Researcher: How does a binder grip a loop that mixes greasy side chains with polar groups needing hydrogen-bond partners? That is the problem at this site on ClpS, the ATP-dependent Clp protease adapter protein.

The target sequence is: MTTPVEQERTQAEPVAEEGASADSPWMTLVWNDPVNLMSYVTYVFQKVFGYSKDHATKLMMDVHHKGRAVVSSGAKDKMEADVAKLHAAGLWATMQRSS

The starting minibinder, of 94 residues, is: DEKEEYREAGKKVSKLLRESIQKAADFIEELLEKIKDLLSDDEFFALIKYKNDRKNERVLKLYDELEELAKNNPEKEIYFDFALEYKRKYEALQ

A model of the two together, with the target as the first chain:
Amino acid sequence: MTTPVEQERTQAEPVAEEGASADSPWMTLVWNDPVNLMSYVTYVFQKVFGYSKDHATKLMMDVHHKGRAVVSSGAKDKMEADVAKLHAAGLWATMQRSS
Amino acid sequence: DEKEEYREAGKKVSKLLRESIQKAADFIEELLEKIKDLLSDDEFFALIKYKNDRKNERVLKLYDELEELAKNNPEKEIYFDFALEYKRKYEALQ
Repeated sequence: MTTPVEQERTQAEPVAEEGASADSPWMTLVWNDPVNLMSYVTYVFQKVFGYSKDHATKLMMDVHHKGRAVVSSGAKDKMEADVAKLHAAGLWATMQRSS
Repeated sequence: DEKEEYREAGKKVSKLLRESIQKAADFIEELLEKIKDLLSDDEFFALIKYKNDRKNERVLKLYDELEELAKNNPEKEIYFDFALEYKRKYEALQ
């Protein structure tokens, strides 16, 4: 198995115009990709975030139909960890400051 | 001109590839739905991951074959550039 790629996500196409909220200054987004199964994406959201099947399914449907979904929000370090877990699962994820 | 014609052909190839990948994904999802009640949750999740990994391997192999075709036909490389853009982005995330 190859060494995991070190992740720096500050250069992903962020929407940098909005200020962070005090409670959730950062958010993690997952973007639609054409290769992962919808049921796999749902499973990843349940596994990584501990979400219910219904909540993970709603997020997956947003990814599939709307092109992206905010899948978590919080402190910068936490969102960086969430992005890393999603990348390890093979999903296209970025982070940006919250509106 | 000829450059614009190649770009449009590349977009059509990319669209057909994405549609074909989606049809394969839809078939796998339908099969998984039909058998989910025969499996425990852990068995079902393992099967989902297995099927997803196998599908992704085949998709990447298809893009590798397109890349090799482009190398063997250098005057047609721009024809495949648009279709290969996704492979480059996908590889950057792995």

Modeller: Every structure and binding outcome here is computed, with nothing measured. The site centres on the target's loop from P34 to L37, with M38, S39, Y40 and Y43 on the adjoining helix and W92 on another loop. The binder's first helix meets target L37 to S39, its second runs from V35 to Y43, and its third reaches P34, V35 and W92. This starting design is the current lead.

Researcher: What is the verdict on N52R: tighter, looser or the same?

Modeller: Far looser, by prediction. Binder N52, on helix 2, hydrogen-bonds to target N36 and the L37 backbone while nestling against N36, L37 and Y40. With arginine, no reliable binding arrangement emerges. It is probably too long for a spot where a short amide satisfies both polar partners.

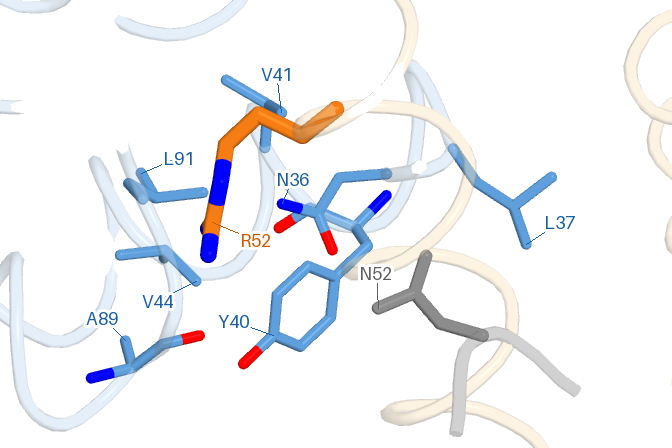
N52R laid onto the lead's pose, with the old side chain gray, the new one orange, and target residues, including N36, L37 and Y40, blue. Throughout, dashed lines are the polar contacts of just the one model drawn; only those that persist from model to model count as bonds in the text.

Researcher: What would you expect from N52L together with N56D?

Modeller: Expect much weaker binding, with no dependable placement on the target. Leucine cannot make the side-chain hydrogen bonds of binder N52. A turn further along, N56 touches target V35 and bonds to N36, and aspartate replaces its donor group with a negative charge. Either mutation could be responsible.

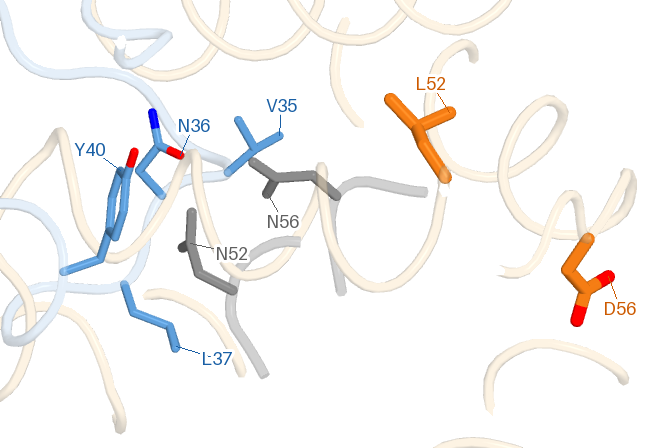
N52L and N56D laid onto the lead's pose, beside target V35, N36, L37 and Y40.

Researcher: Does pairing R18P with F45L hurt or help?

Modeller: It hurts predicted binding badly, leaving the docking uncertain. Binder R18 only grazes target P34, but proline may disrupt helix 1. On helix 2, F45 lies against target Y43, an aromatic pairing that leucine cannot reproduce. The two effects cannot be separated here.

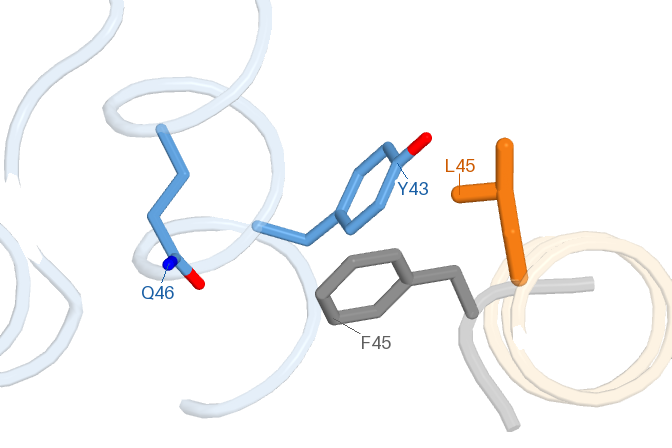
F45L beside target Y43 and Q46.

Researcher: Is the K55V design going to bind worse?

Modeller: Yes, it is predicted to be far worse. Binder K55, on helix 2, lies along target L37 and donates a hydrogen bond to the V35 backbone. The valine design finds no convincing fit. Its short, branched side chain probably lacks the reach, and valine also suits helices less well.

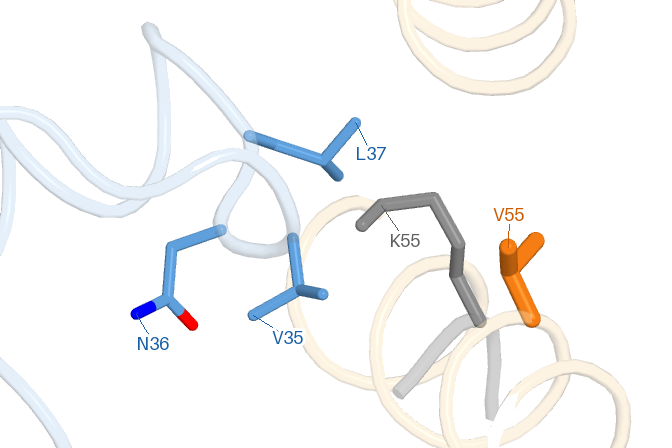
K55V laid onto the lead's pose, near target V35, N36 and L37.

Researcher: Suppose K55F goes in. Would that be an upgrade?

Modeller: Yes, a large predicted upgrade, and it becomes the current lead. Phenylalanine gives up lysine's hydrogen bond but covers target V35, N36 and L37. Binder N56 gains a bond to the target's V35 backbone and binder L60 now meets V35, although binder E29 loses its contact with L37. A broad ring seems to suit this loop better than a flexible charged chain or a short branched one.

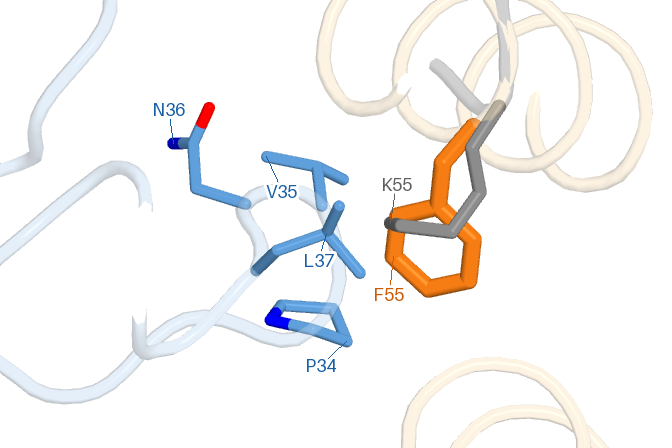
K55F beside target P34, V35, N36 and L37.

Researcher: Do K89R and L93P make the binder stickier?

Modeller: No, less sticky in the prediction. Both sit on helix 3. R89 rests on target W92, which lysine hardly reaches, but proline trades leucine's contacts with target W31 and W92 for a glancing touch on H87. Binder Y86 and Y90 also lose W92. Proline may distort the helix end, though neither mutation is isolated.

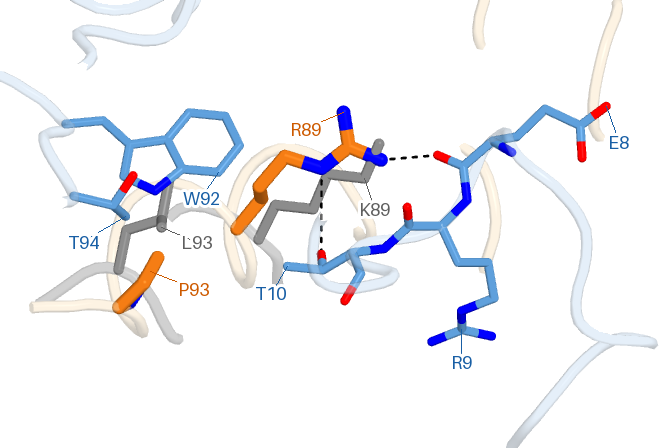
K89R and L93P with target residues including W92 and T94, the old binder laid onto the new pose.

Researcher: Tighter, looser or the same with I28F?

Modeller: Much looser, as modelled. Binder I28, on helix 1, sits against target L37. Phenylalanine only skims that leucine despite being larger, and binder N52 loses its packing against target N36. The position appears to need a particular shape as well as hydrophobicity.

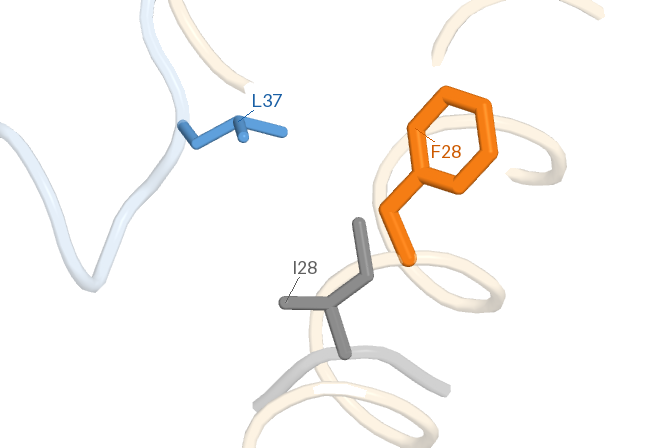
I28F beside target L37.

Researcher: What should I expect from L31Q?

Modeller: Expect stronger binding, and this design becomes the current lead, keeping K55F. Position 31 is on binder helix 1, where neither leucine nor glutamine makes lasting contact with the target. The contacts do not explain the gain.

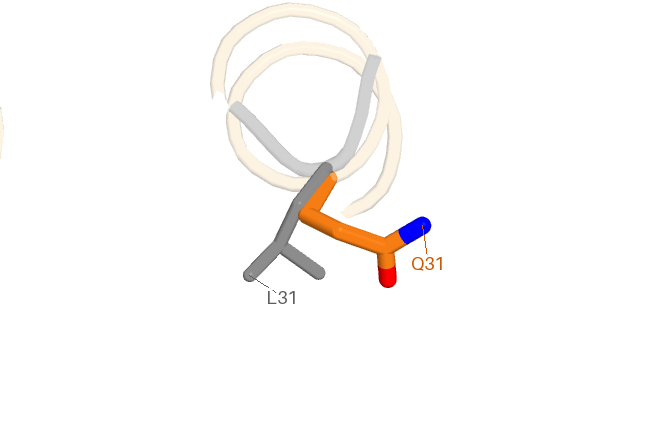
L31Q, with no target residue close enough to be drawn.

Researcher: Does E29R hurt or help?

Modeller: It is predicted to hurt greatly. Binder E29, on helix 1, hydrogen-bonds to the backbone of target M38 and S39 and to the S39 side chain. Backbone NH groups at the start of a helix are natural partners for a carboxylate. Arginine brings donors and a positive charge instead, which probably explains why no credible complex forms.

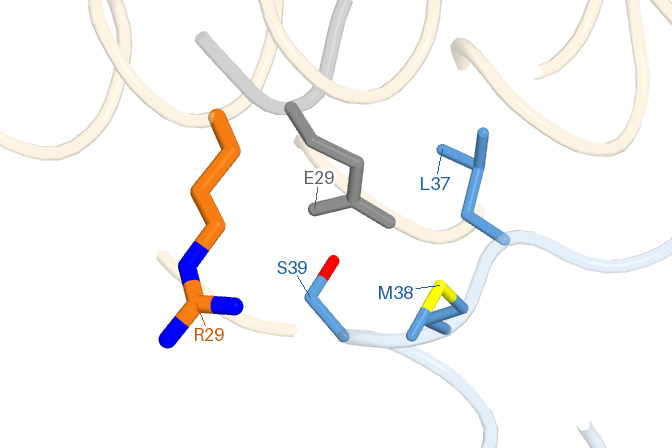
E29R laid onto the lead's pose, near target L37, M38 and S39.

Researcher: Will a design with K51M and N56L bind worse?

Modeller: Yes, far worse by prediction. On binder helix 2, position 51 only brushes target L37 with either side chain. Leucine at 56 still touches target V35 but loses the hydrogen bond to its backbone, and binder Y63 loses target P34. The missing bond is a plausible cause, though K51M may contribute.

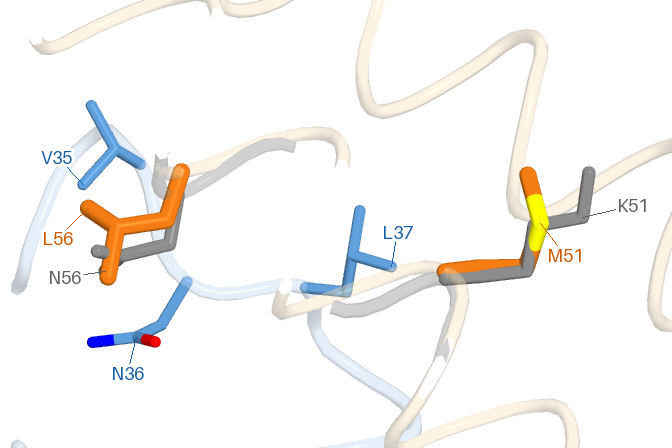
N56L and K51M beside target V35, N36 and L37.

Researcher: Would swapping in N56T be an upgrade?

Modeller: No, the prediction is more of a wash, so the current lead keeps asparagine. Threonine preserves both the contact with target V35 and the bond to its backbone, while binder Y86 slips off V35. This suggests that a small hydrogen-bonding side chain is enough here.

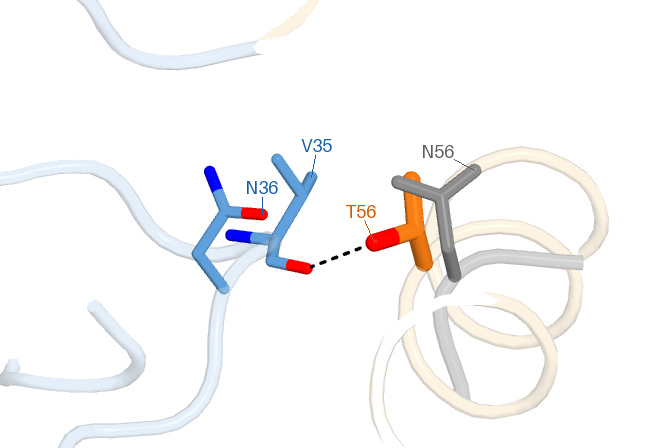
N56T beside target V35 and N36, the old binder laid onto the new pose.

Researcher: Does Y63M make it stickier?

Modeller: No, about equally sticky as modelled, and it is not kept. On binder helix 2, methionine leans on target P34 as tyrosine does, and binder F55 picks up contact with target N36. Either side chain seems able to offer that proline a nonpolar surface.

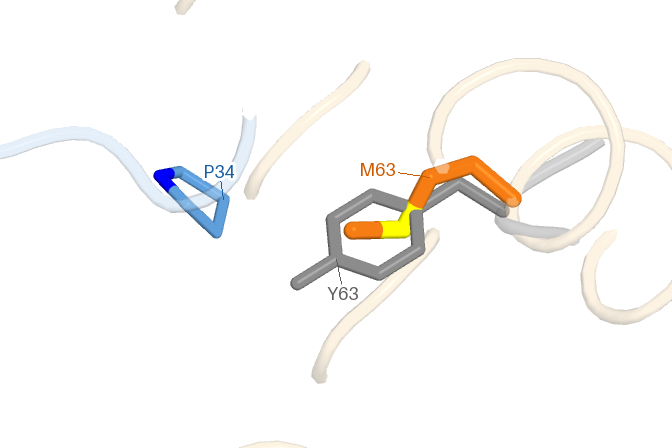
Y63M beside target P34.

Researcher: What is your verdict on F55Y?

Modeller: About the same predicted binding, so F55 stays. Tyrosine retains the ring's contacts with target V35 and L37, adds N36, and hydrogen-bonds to the P34 backbone. The new bond may merely repay the cost of taking a hydroxyl out of water.

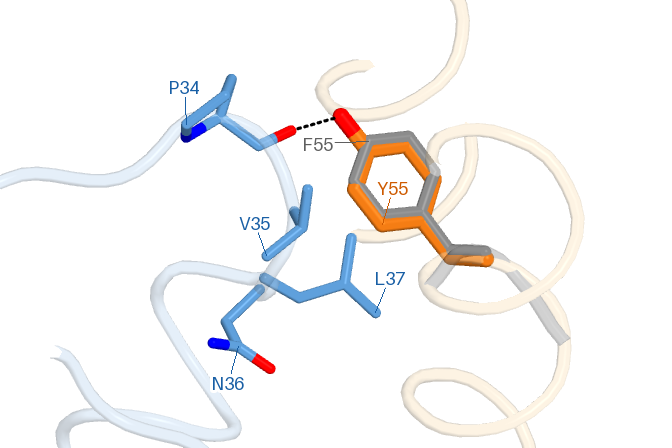
F55Y beside target P34, V35, N36 and L37.

Researcher: What would you expect of L93K?

Modeller: Expect roughly unchanged binding, so leucine remains. In the current lead, L93 touches target H87 and W92. Lysine keeps only W92, while binder F55 gains contact with target N36 and binder N56 bonds to it. Lysine's hydrocarbon stem can probably stand in for leucine against the tryptophan.

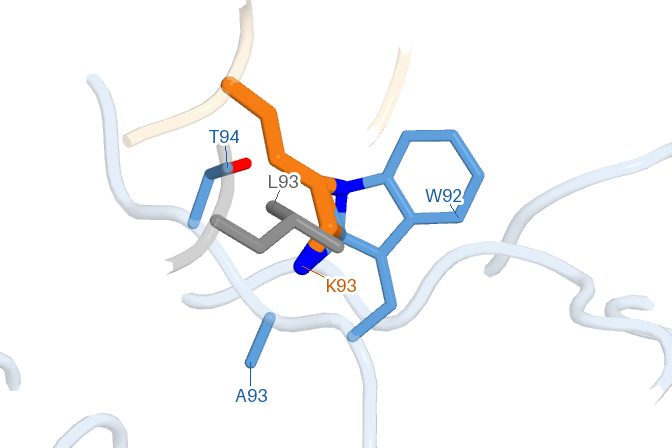
L93K near target W92, A93 and T94, the old binder laid onto the new pose.

Researcher: Do Q22Y and N56F together hurt or help?

Modeller: They hurt severely in the prediction, which gives no trustworthy bound arrangement. Binder Q22, on helix 1, scarcely reaches target H64, whereas N56 touches target V35 and bonds to its backbone. Phenylalanine cannot make that bond and may crowd the loop, but Q22Y could share the blame.

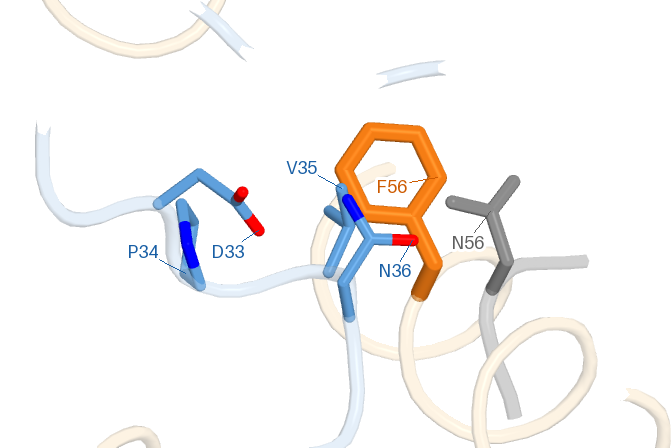
N56F laid onto the lead's pose, near target D33, P34, V35 and N36.

Researcher: Is the design with L60S and Q94R going to bind worse?

Modeller: No, it is predicted to bind better, and both mutations join the current lead. On helix 2, serine gives up most of L60's contact with target V35. At the binder's tail, where Q94 has no stable partner, R94 lies against target G90 and W92 and makes a backbone hydrogen bond to H87. Binder L93 gains backbone bonds to target H87 and A93, and binder N56 bonds to target N36. A better anchored tail is a reasonable explanation, but the gain belongs to the pair.

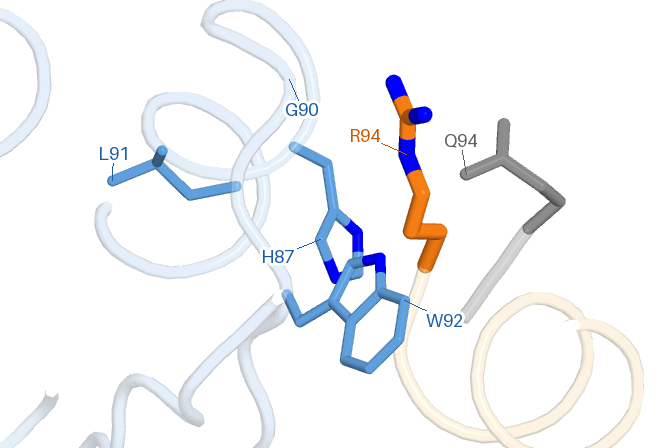
Q94R near target H87, G90, L91 and W92, the old binder laid onto the new pose.

Researcher: Suppose E29Y and Y63M go in together. Is that an upgrade?

Modeller: No, a large predicted downgrade. Tyrosine still touches target S39 but loses glutamate's hydrogen bonds to M38 and S39. Binder M63 no longer holds target P34, which binder F82 now meets. Since Y63M alone is neutral in an earlier lead, E29Y is the likelier cause.

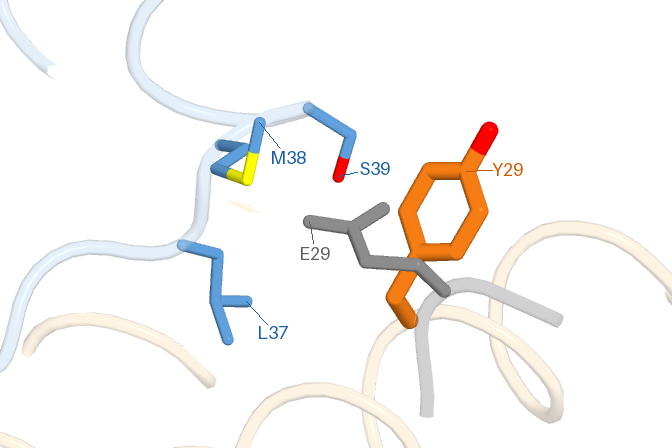
E29Y beside target L37, M38 and S39.

Researcher: Does I28S make the binder stickier?

Modeller: No, far less sticky by prediction. Serine loses isoleucine's contact with target L37, and the binder shifts. Its Q22 and D26 move onto L37, with Q22 bonding to the target's N36 backbone, while binder E29 loses its bonds to target M38 and S39. Taken with I28F, this suggests that isoleucine's fit helps hold the neighbouring contacts in register.

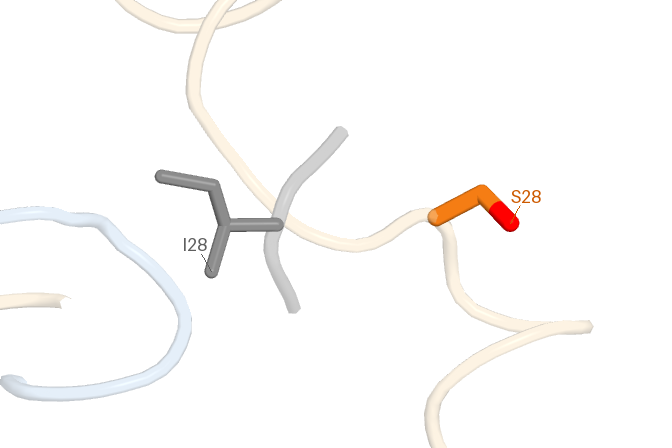
I28S, the old binder laid onto the new pose, with no target residue close enough to be drawn.

Researcher: Which design ranks best overall?

Modeller: The one carrying L31Q, K55F, L60S and Q94R. Its predicted binding is far better than the start's, and its interface is modelled with confidence.

Its sequence is: DEKEEYREAGKKVSKLLRESIQKAADFIEEQLEKIKDLLSDDEFFALIKYKNDRFNERVSKLYDELEELAKNNPEKEIYFDFALEYKRKYEALR

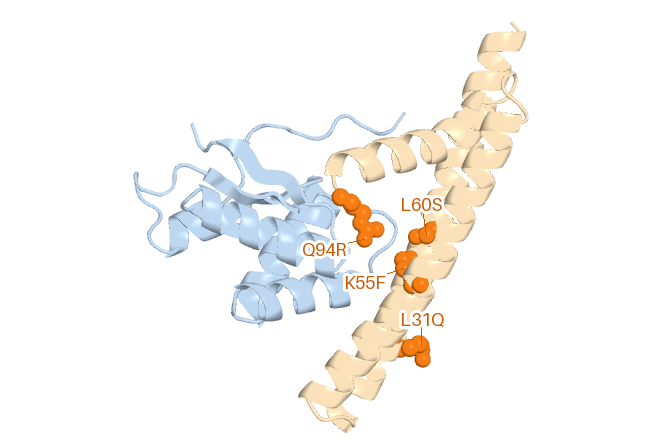
The whole final complex, with the target pale blue, the binder pale orange, and the side chains at L31Q, K55F, L60S and Q94R as orange spheres.

Researcher: So what does this target want from a binder?

Modeller: The predictions favor well-placed hydrogen bonds surrounded by fitted nonpolar side chains. The polar part is glutamate at binder position 29 for target M38 and S39, asparagine at 52 for target N36 and L37, and asparagine or threonine at 56 for the target's V35 backbone. Around these, they favor isoleucine at 28 against target L37, and phenylalanine or tyrosine at 55 across V35 to L37.

The edges look more tolerant. Binder position 63 accepts tyrosine or methionine, and 93 accepts leucine or lysine. Arginine at 94, beside target W92, is favored together with serine at 60, and glutamine at 31 is favored without any steady contact.

The predictions argue against arginine at 29 or 52, valine at 55, and either a bulky ring or a small polar residue at 28. Prolines in the helices, large hydrophobic residues at 56 and loss of the F45 ring also look risky, though that evidence comes only from paired mutations.